The target is a DUF4176 domain-containing protein from Eubacteriales, possibly just one domain of it.

Target sequence: MVKYLPIGTIVLLKNTKKRLMIYGRKETHLESKQVFDYIGCLFPEGYIDDDFVFFFNEDQIGKVTHMGLNDPEDEAFISEYLNTDNAAAFK

Starting nanobody, numbered sequentially like the target: EVQLVESGGGLVQPGGSLRLSCAASGFTVSLYLVAWFRQAPGKEREGVSGIEPLLEYTYYADSVKGRFTISSDNAKNTVYLQMNSLRPEDTAVYYCARPIPNIFGLLRPENMAYWGKGTLVTVSS

All structures and binding changes described here are computer predictions, not measurements.

## Lysine at 31

Problem: Leu31 in the binder's CDR1 rests against target Phe52. What does p.Leu31Lys do?

Solution: The candidate is predicted to bind about as well as the starting design, and Leu31 stays. Lysine still touches Phe52 and adds a salt bridge to target Asp51, whose benefit may be offset by the cost of shedding water.

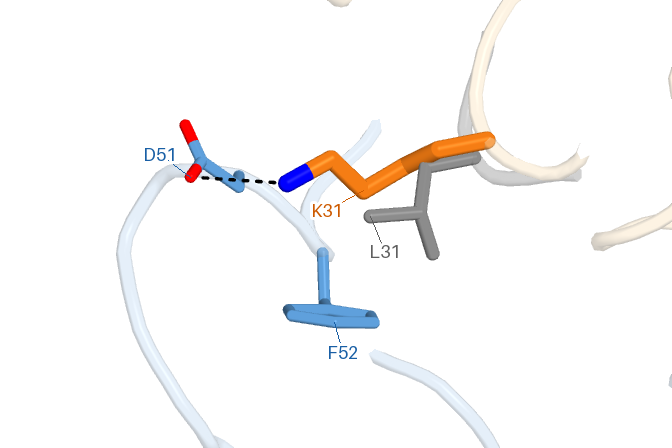
Binder p.Leu31Lys beside target Asp51 and Phe52, with the old side chain gray, the new one orange and target residues blue. The close-ups each come from a single predicted structure, whose polar contacts are dashed; a bond that most other predictions lack is treated as absent in the text.

## Serine at 57, leucine at 104

Problem: Binder Tyr57 (CDR2) touches target Asn15 and Thr16, while Phe104 (CDR3) touches target Leu13, Thr16 and Gln60. How do p.Tyr57Ser and p.Phe104Leu fare together?

Solution: The pair is predicted to bind worse and is dropped. Ser57 keeps Thr16 and hydrogen-bonds to the Asn15 backbone. Leu104 retains its backbone bonds but trades its packing partners for target Phe54. Lost aromatic surface may be responsible, at either position or both.

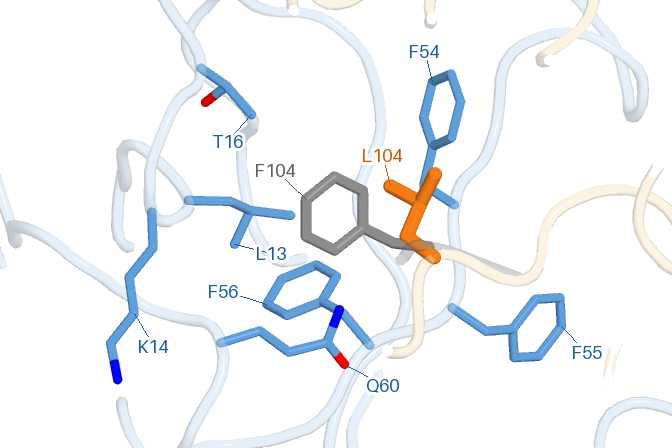
Binder p.Phe104Leu near target Leu13, Thr16, Phe54 and Gln60.

## Phenylalanine at 54

Problem: The binder's Leu54, in CDR2, nestles among target Leu42, Phe52 and Phe54. What follows from p.Leu54Phe?

Solution: This candidate is predicted to bind far worse, so leucine remains. The complex cannot be modelled reliably, but the hydrophobic patch may be too tight for a rigid ring.

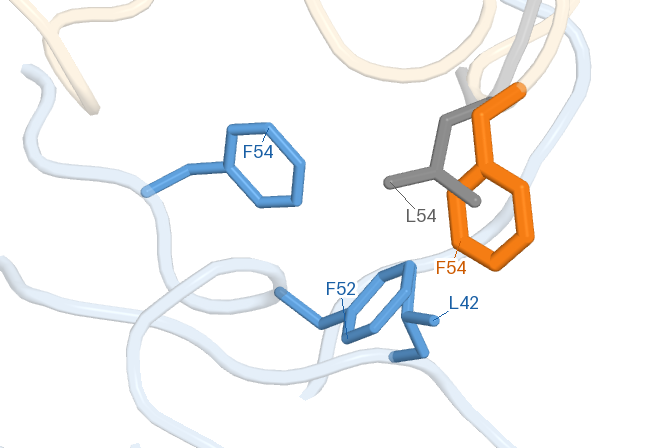
Binder p.Leu54Phe with target Leu42, Phe52 and Phe54.

## Tyrosine at 102

Problem: Asn102 in the binder's CDR3 hydrogen-bonds to the target backbone at Asp50 and Val53. It also lies against target Phe55, and their backbones pair. What is the effect of p.Asn102Tyr?

Solution: The mutation is rejected, as the candidate is predicted to bind far worse. Its placement is uncertain, but tyrosine probably cannot reproduce the short amide's hydrogen bonds.

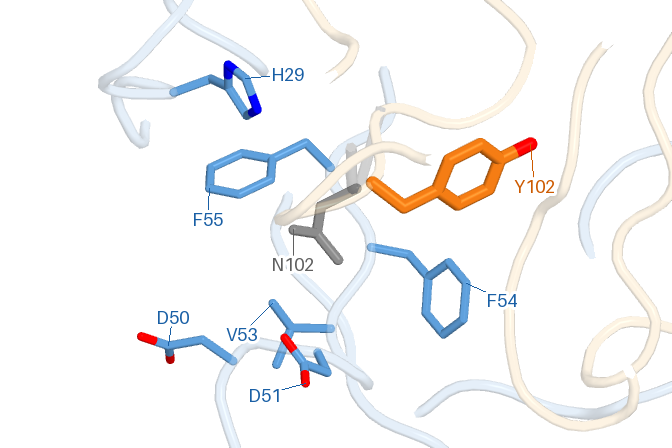
Binder p.Asn102Tyr near target Asp50, Val53 and Phe55.

## Tyrosine at 55

Problem: Binder Leu55 (CDR2) contacts target Thr16, Leu20 and Phe54, and pairs its backbone with target Lys17 and Lys18. How does p.Leu55Tyr compare?

Solution: It is predicted to bind far worse, and Leu55 is kept. No dependable binding geometry emerges. A large, polar-tipped ring may fit poorly where leucine sits.

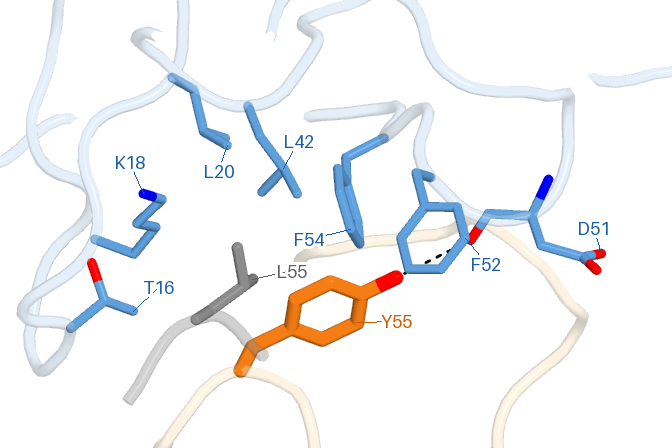
Binder p.Leu55Tyr among target Thr16, Lys18, Leu20 and Phe54.

## Isoleucine at 102

Problem: What happens when p.Asn102Ile replaces the binder amide that bonds to the backbone of target Asp50 and Val53?

Solution: The candidate is predicted to bind far worse and is discarded, with no trustworthy model of its contacts. Isoleucine is close to asparagine in size, so its failure alongside tyrosine suggests that the amide's hydrogen bonding matters.

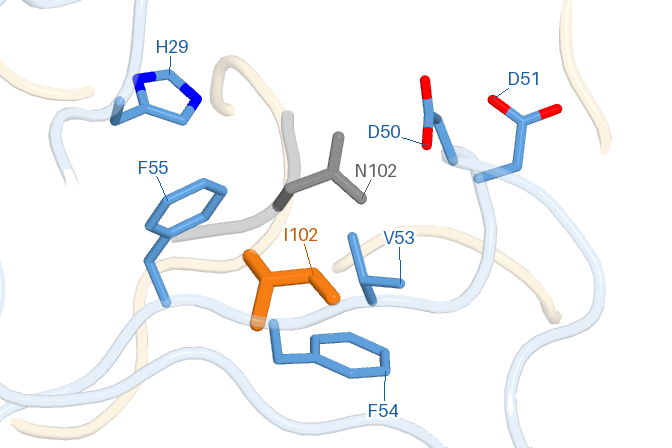
Binder p.Asn102Ile, laid onto the earlier design's pose, near target Asp50, Val53 and Phe55.

## Arginine at 30

Problem: Ser30 in the binder's CDR1 has no consistent contact with the target. What does p.Ser30Arg change?

Solution: This candidate is predicted to bind better and becomes the working design. Arg30 makes no lasting contact either, so direct interactions do not explain the gain.

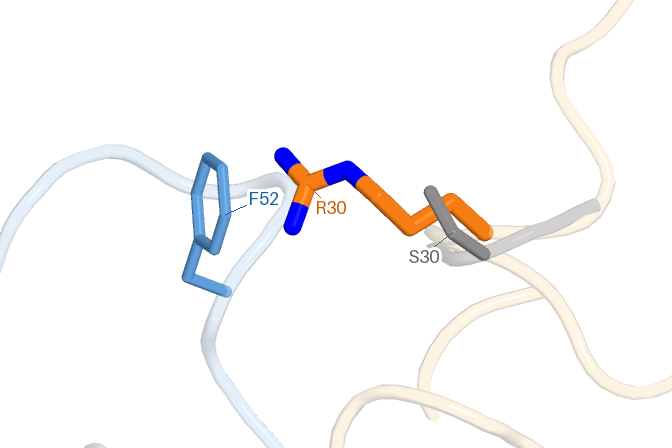
Binder p.Ser30Arg near target Phe52.

## Leucine at 52, valine at 103

Problem: Binder Glu52 (CDR2) only grazes target Phe54, and Ile103 (CDR3) leans on target His29 and Phe36. What comes of combining p.Glu52Leu and p.Ile103Val?

Solution: The combination is predicted to bind better, and both mutations join the working design. Leu52 packs against target Phe54, while Val103 keeps His29 and Phe36. Binder Tyr32 gains a hydrogen bond to target Asp51, and binder Ile100 reaches target His29 and Ser32. A hydrocarbon plausibly suits an aromatic neighbor better than a carboxylate does, but neither mutation can be credited alone.

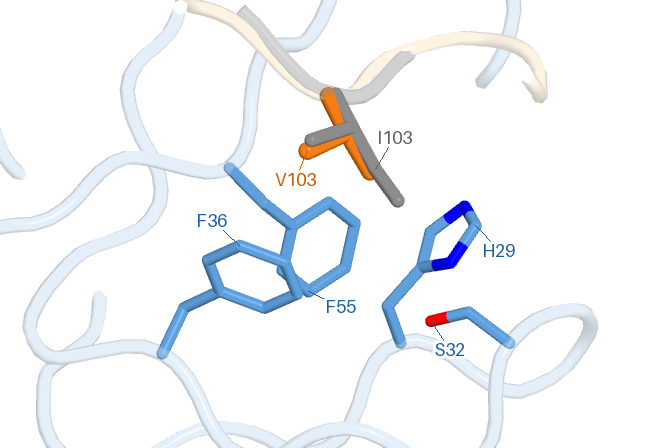
Binder p.Ile103Val beside target His29 and Phe36.

## Tyrosine at 104

Problem: Binder Phe104 lies against target Leu13, Thr16 and Gln60, its backbone paired with target Phe55. What does the extra hydroxyl of p.Phe104Tyr do?

Solution: The candidate is predicted to bind worse, so Phe104 stays. Tyrosine preserves those contacts and adds hydrogen bonds to the backbone of target Lys14 and, from its own backbone, to Gln60. The contacts do not account for the loss, though burying a hydroxyl may cost more than it returns.

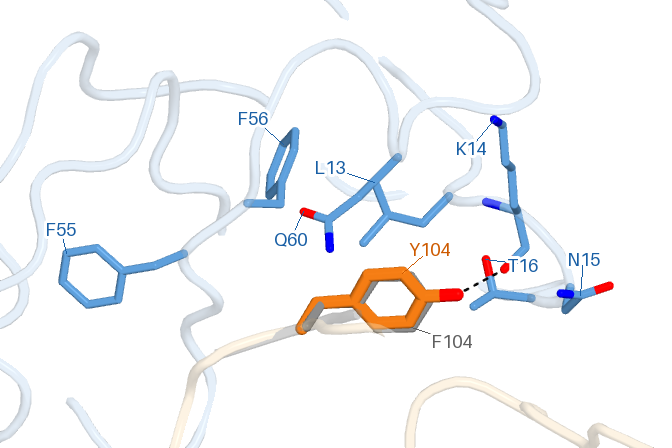
Binder p.Phe104Tyr with target Leu13, Lys14, Thr16 and Gln60.

## Aspartate at 111

Problem: Asn111, in the binder's CDR3, makes no regular contact with the target. How does p.Asn111Asp fare?

Solution: It is predicted to bind better, and the working design takes it up. Asp111 also lacks stable target contacts, leaving the improvement unexplained.

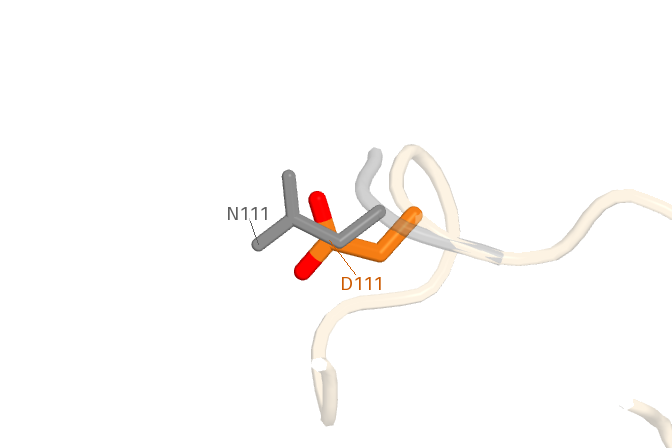
Binder p.Asn111Asp, with no target residue close enough to draw.

## Valine at 52

Problem: Binder Leu52 presses against target Phe54. What is the result of p.Leu52Val?

Solution: Leucine is retained, because the candidate is predicted to bind far worse. Valine hardly reaches the ring. Together with glutamate's marginal contact, this suggests that the position needs both length and hydrophobicity.

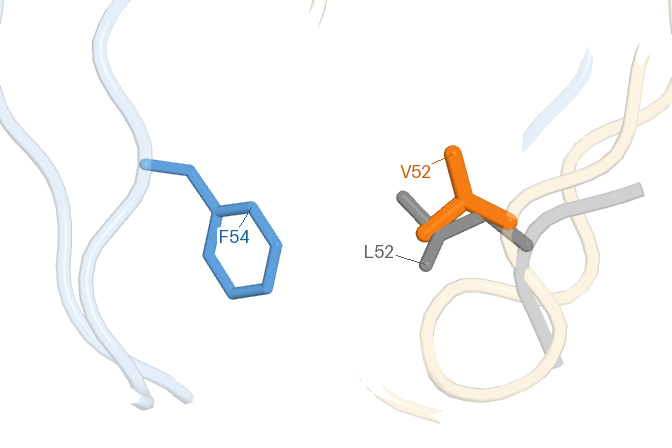
Binder p.Leu52Val beside target Phe54.

## Threonine at 55

Problem: In the working design, binder Leu55 touches target Thr16, Lys18 and Phe54. What does p.Leu55Thr do there?

Solution: This candidate is predicted to bind far worse and is set aside. Threonine keeps Phe54 and the backbone bonds to target Lys17 and Lys18, but loses the packing against Thr16 and Lys18. Contacts shift elsewhere too: binder Thr58 gains a backbone bond to target Asn15, while binder Pro101 and Asn102 lose bonds to target His29 and Asp50. Given tyrosine's result, the site seems to prefer a medium-sized, nonpolar side chain.

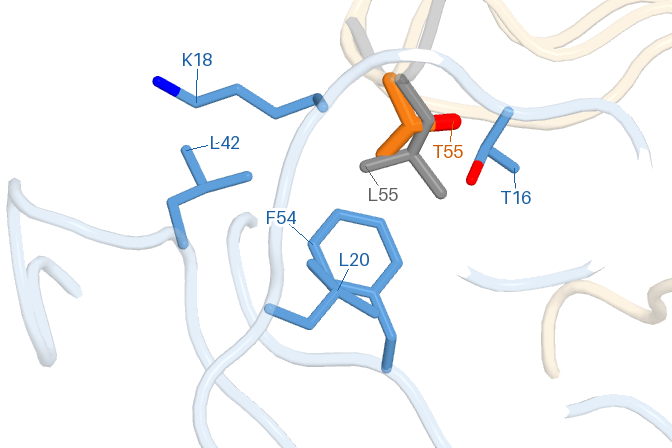
Binder p.Leu55Thr among target Thr16, Lys18 and Phe54.

## Tyrosine at 100, isoleucine at 103

Problem: In CDR3, binder Ile100 touches target His29, Glu31 and Ser32, and Val103 touches target His29 and Phe36. How do p.Ile100Tyr and p.Val103Ile perform together?

Solution: The pair is predicted to bind worse, and neither is adopted. Tyr100 keeps Glu31 and Ser32 but loses His29, while Ile103 has the same partners as valine. Added bulk may disturb the fit around His29, though the two effects cannot be separated.

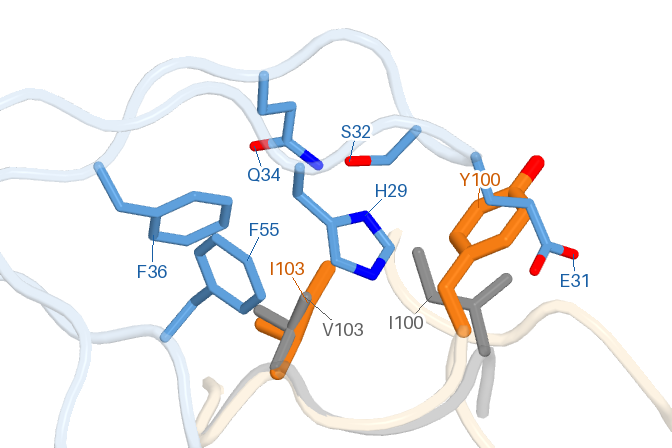
Binder p.Ile100Tyr and p.Val103Ile near target His29, Glu31, Ser32 and Phe36.

## Arginine at 100, tyrosine at 103

Problem: Binder Ile100 and Val103 share target His29 as a partner. What happens with p.Ile100Arg and p.Val103Tyr?

Solution: The working design stands, since this candidate is predicted to bind worse. Arg100 keeps isoleucine's partners and hydrogen-bonds to the backbone of target Glu31, without a salt bridge. Tyr103 holds target Phe36 but loses His29. Binder Asn102 gains packing against target Val53 and Phe55 but loses a bond to the target's Asp51 backbone. Either larger residue could be displacing the loop.

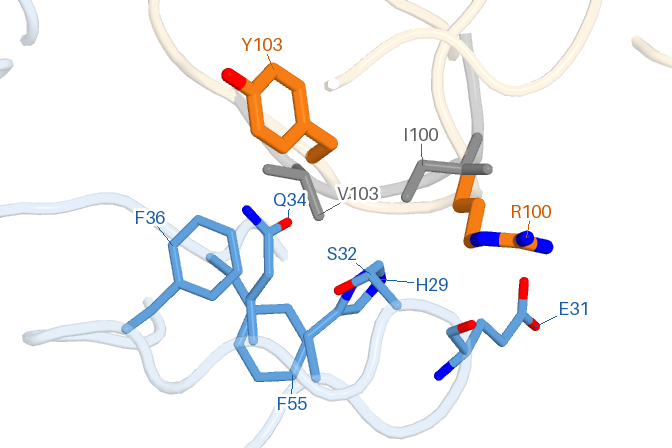
Binder p.Ile100Arg and p.Val103Tyr near target His29, Glu31, Ser32 and Phe36.

## Phenylalanine at 54, beside Leu52

Problem: Binder Leu54 still contacts target Leu42, Phe52 and Phe54. How does p.Leu54Phe fare in the current working design?

Solution: It is again predicted to bind far worse and is rejected. The ring touches only Leu42, and binder Leu52 loses its hold on target Phe54. The extra bulk appears to disrupt the shared hydrophobic patch.

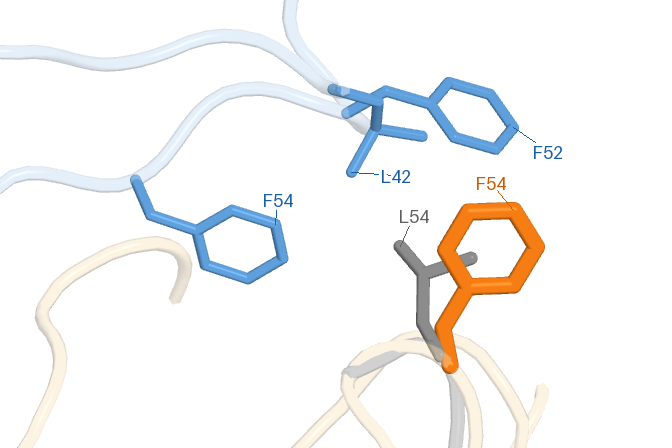
Binder p.Leu54Phe with target Leu42, Phe52 and Phe54.

## Leucine at 104

Problem: Binder Phe104 spans target Leu13, Thr16 and Gln60, with backbone bonds to target Phe55 and Gln60. What does p.Phe104Leu do alone?

Solution: The candidate is predicted to bind far worse, so phenylalanine remains. Leucine keeps only Leu13 and the Phe55 bond. Among other shifts, binder Leu54 loses target Phe54, and binder Leu55 loses its backbone bond to target Lys18. Leucine probably underfills a site that suits an unsubstituted ring.

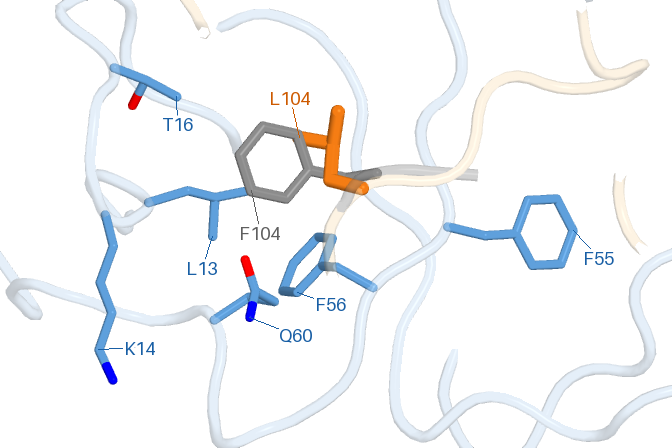
Binder p.Phe104Leu with target Leu13, Thr16, Phe55 and Gln60.

## What the target wants

The best design carries p.Ser30Arg, p.Glu52Leu, p.Ile103Val and p.Asn111Asp. It is predicted to bind far better than the start, with a confidently modelled interface.

Final sequence: EVQLVESGGGLVQPGGSLRLSCAASGFTVRLYLVAWFRQAPGKEREGVSGILPLLEYTYYADSVKGRFTISSDNAKNTVYLQMNSLRPEDTAVYYCARPIPNVFGLLRPEDMAYWGKGTLVTVSS

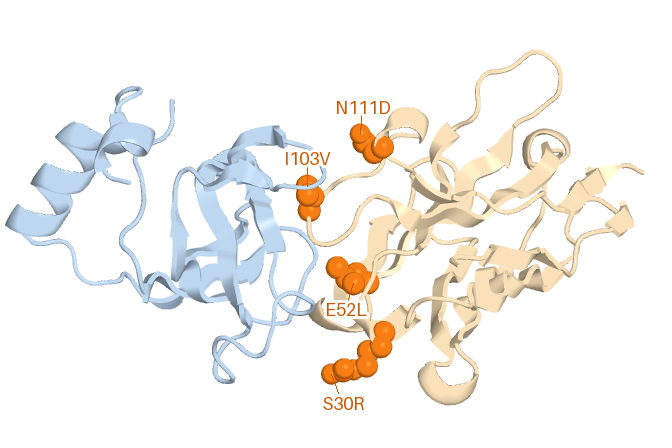
The whole final complex, target pale blue and binder pale orange, with side chains that differ from the start as orange spheres.

The predictions favor leucines at binder positions 52, 54 and 55, gathered around target Phe54, with the backbone of 55 paired to target Lys17 and Lys18. In CDR3 they favor Asn102 for its bonds to the target backbone and Phe104 against target Leu13, Thr16 and Gln60. Compact aliphatic residues at 100 and 103 suit the surface around target His29, although that evidence comes only from paired mutations. Arg30 and Asp111 are favored for reasons the contacts do not reveal, and binder position 31 accepts leucine or lysine.

The predictions disfavor aromatic rings at binder positions 54 and 55, shorter side chains at 52 and 55, and replacing either the amide at 102 or the plain ring at 104. An added hydrogen bond or salt bridge is, by itself, no assurance of better predicted binding.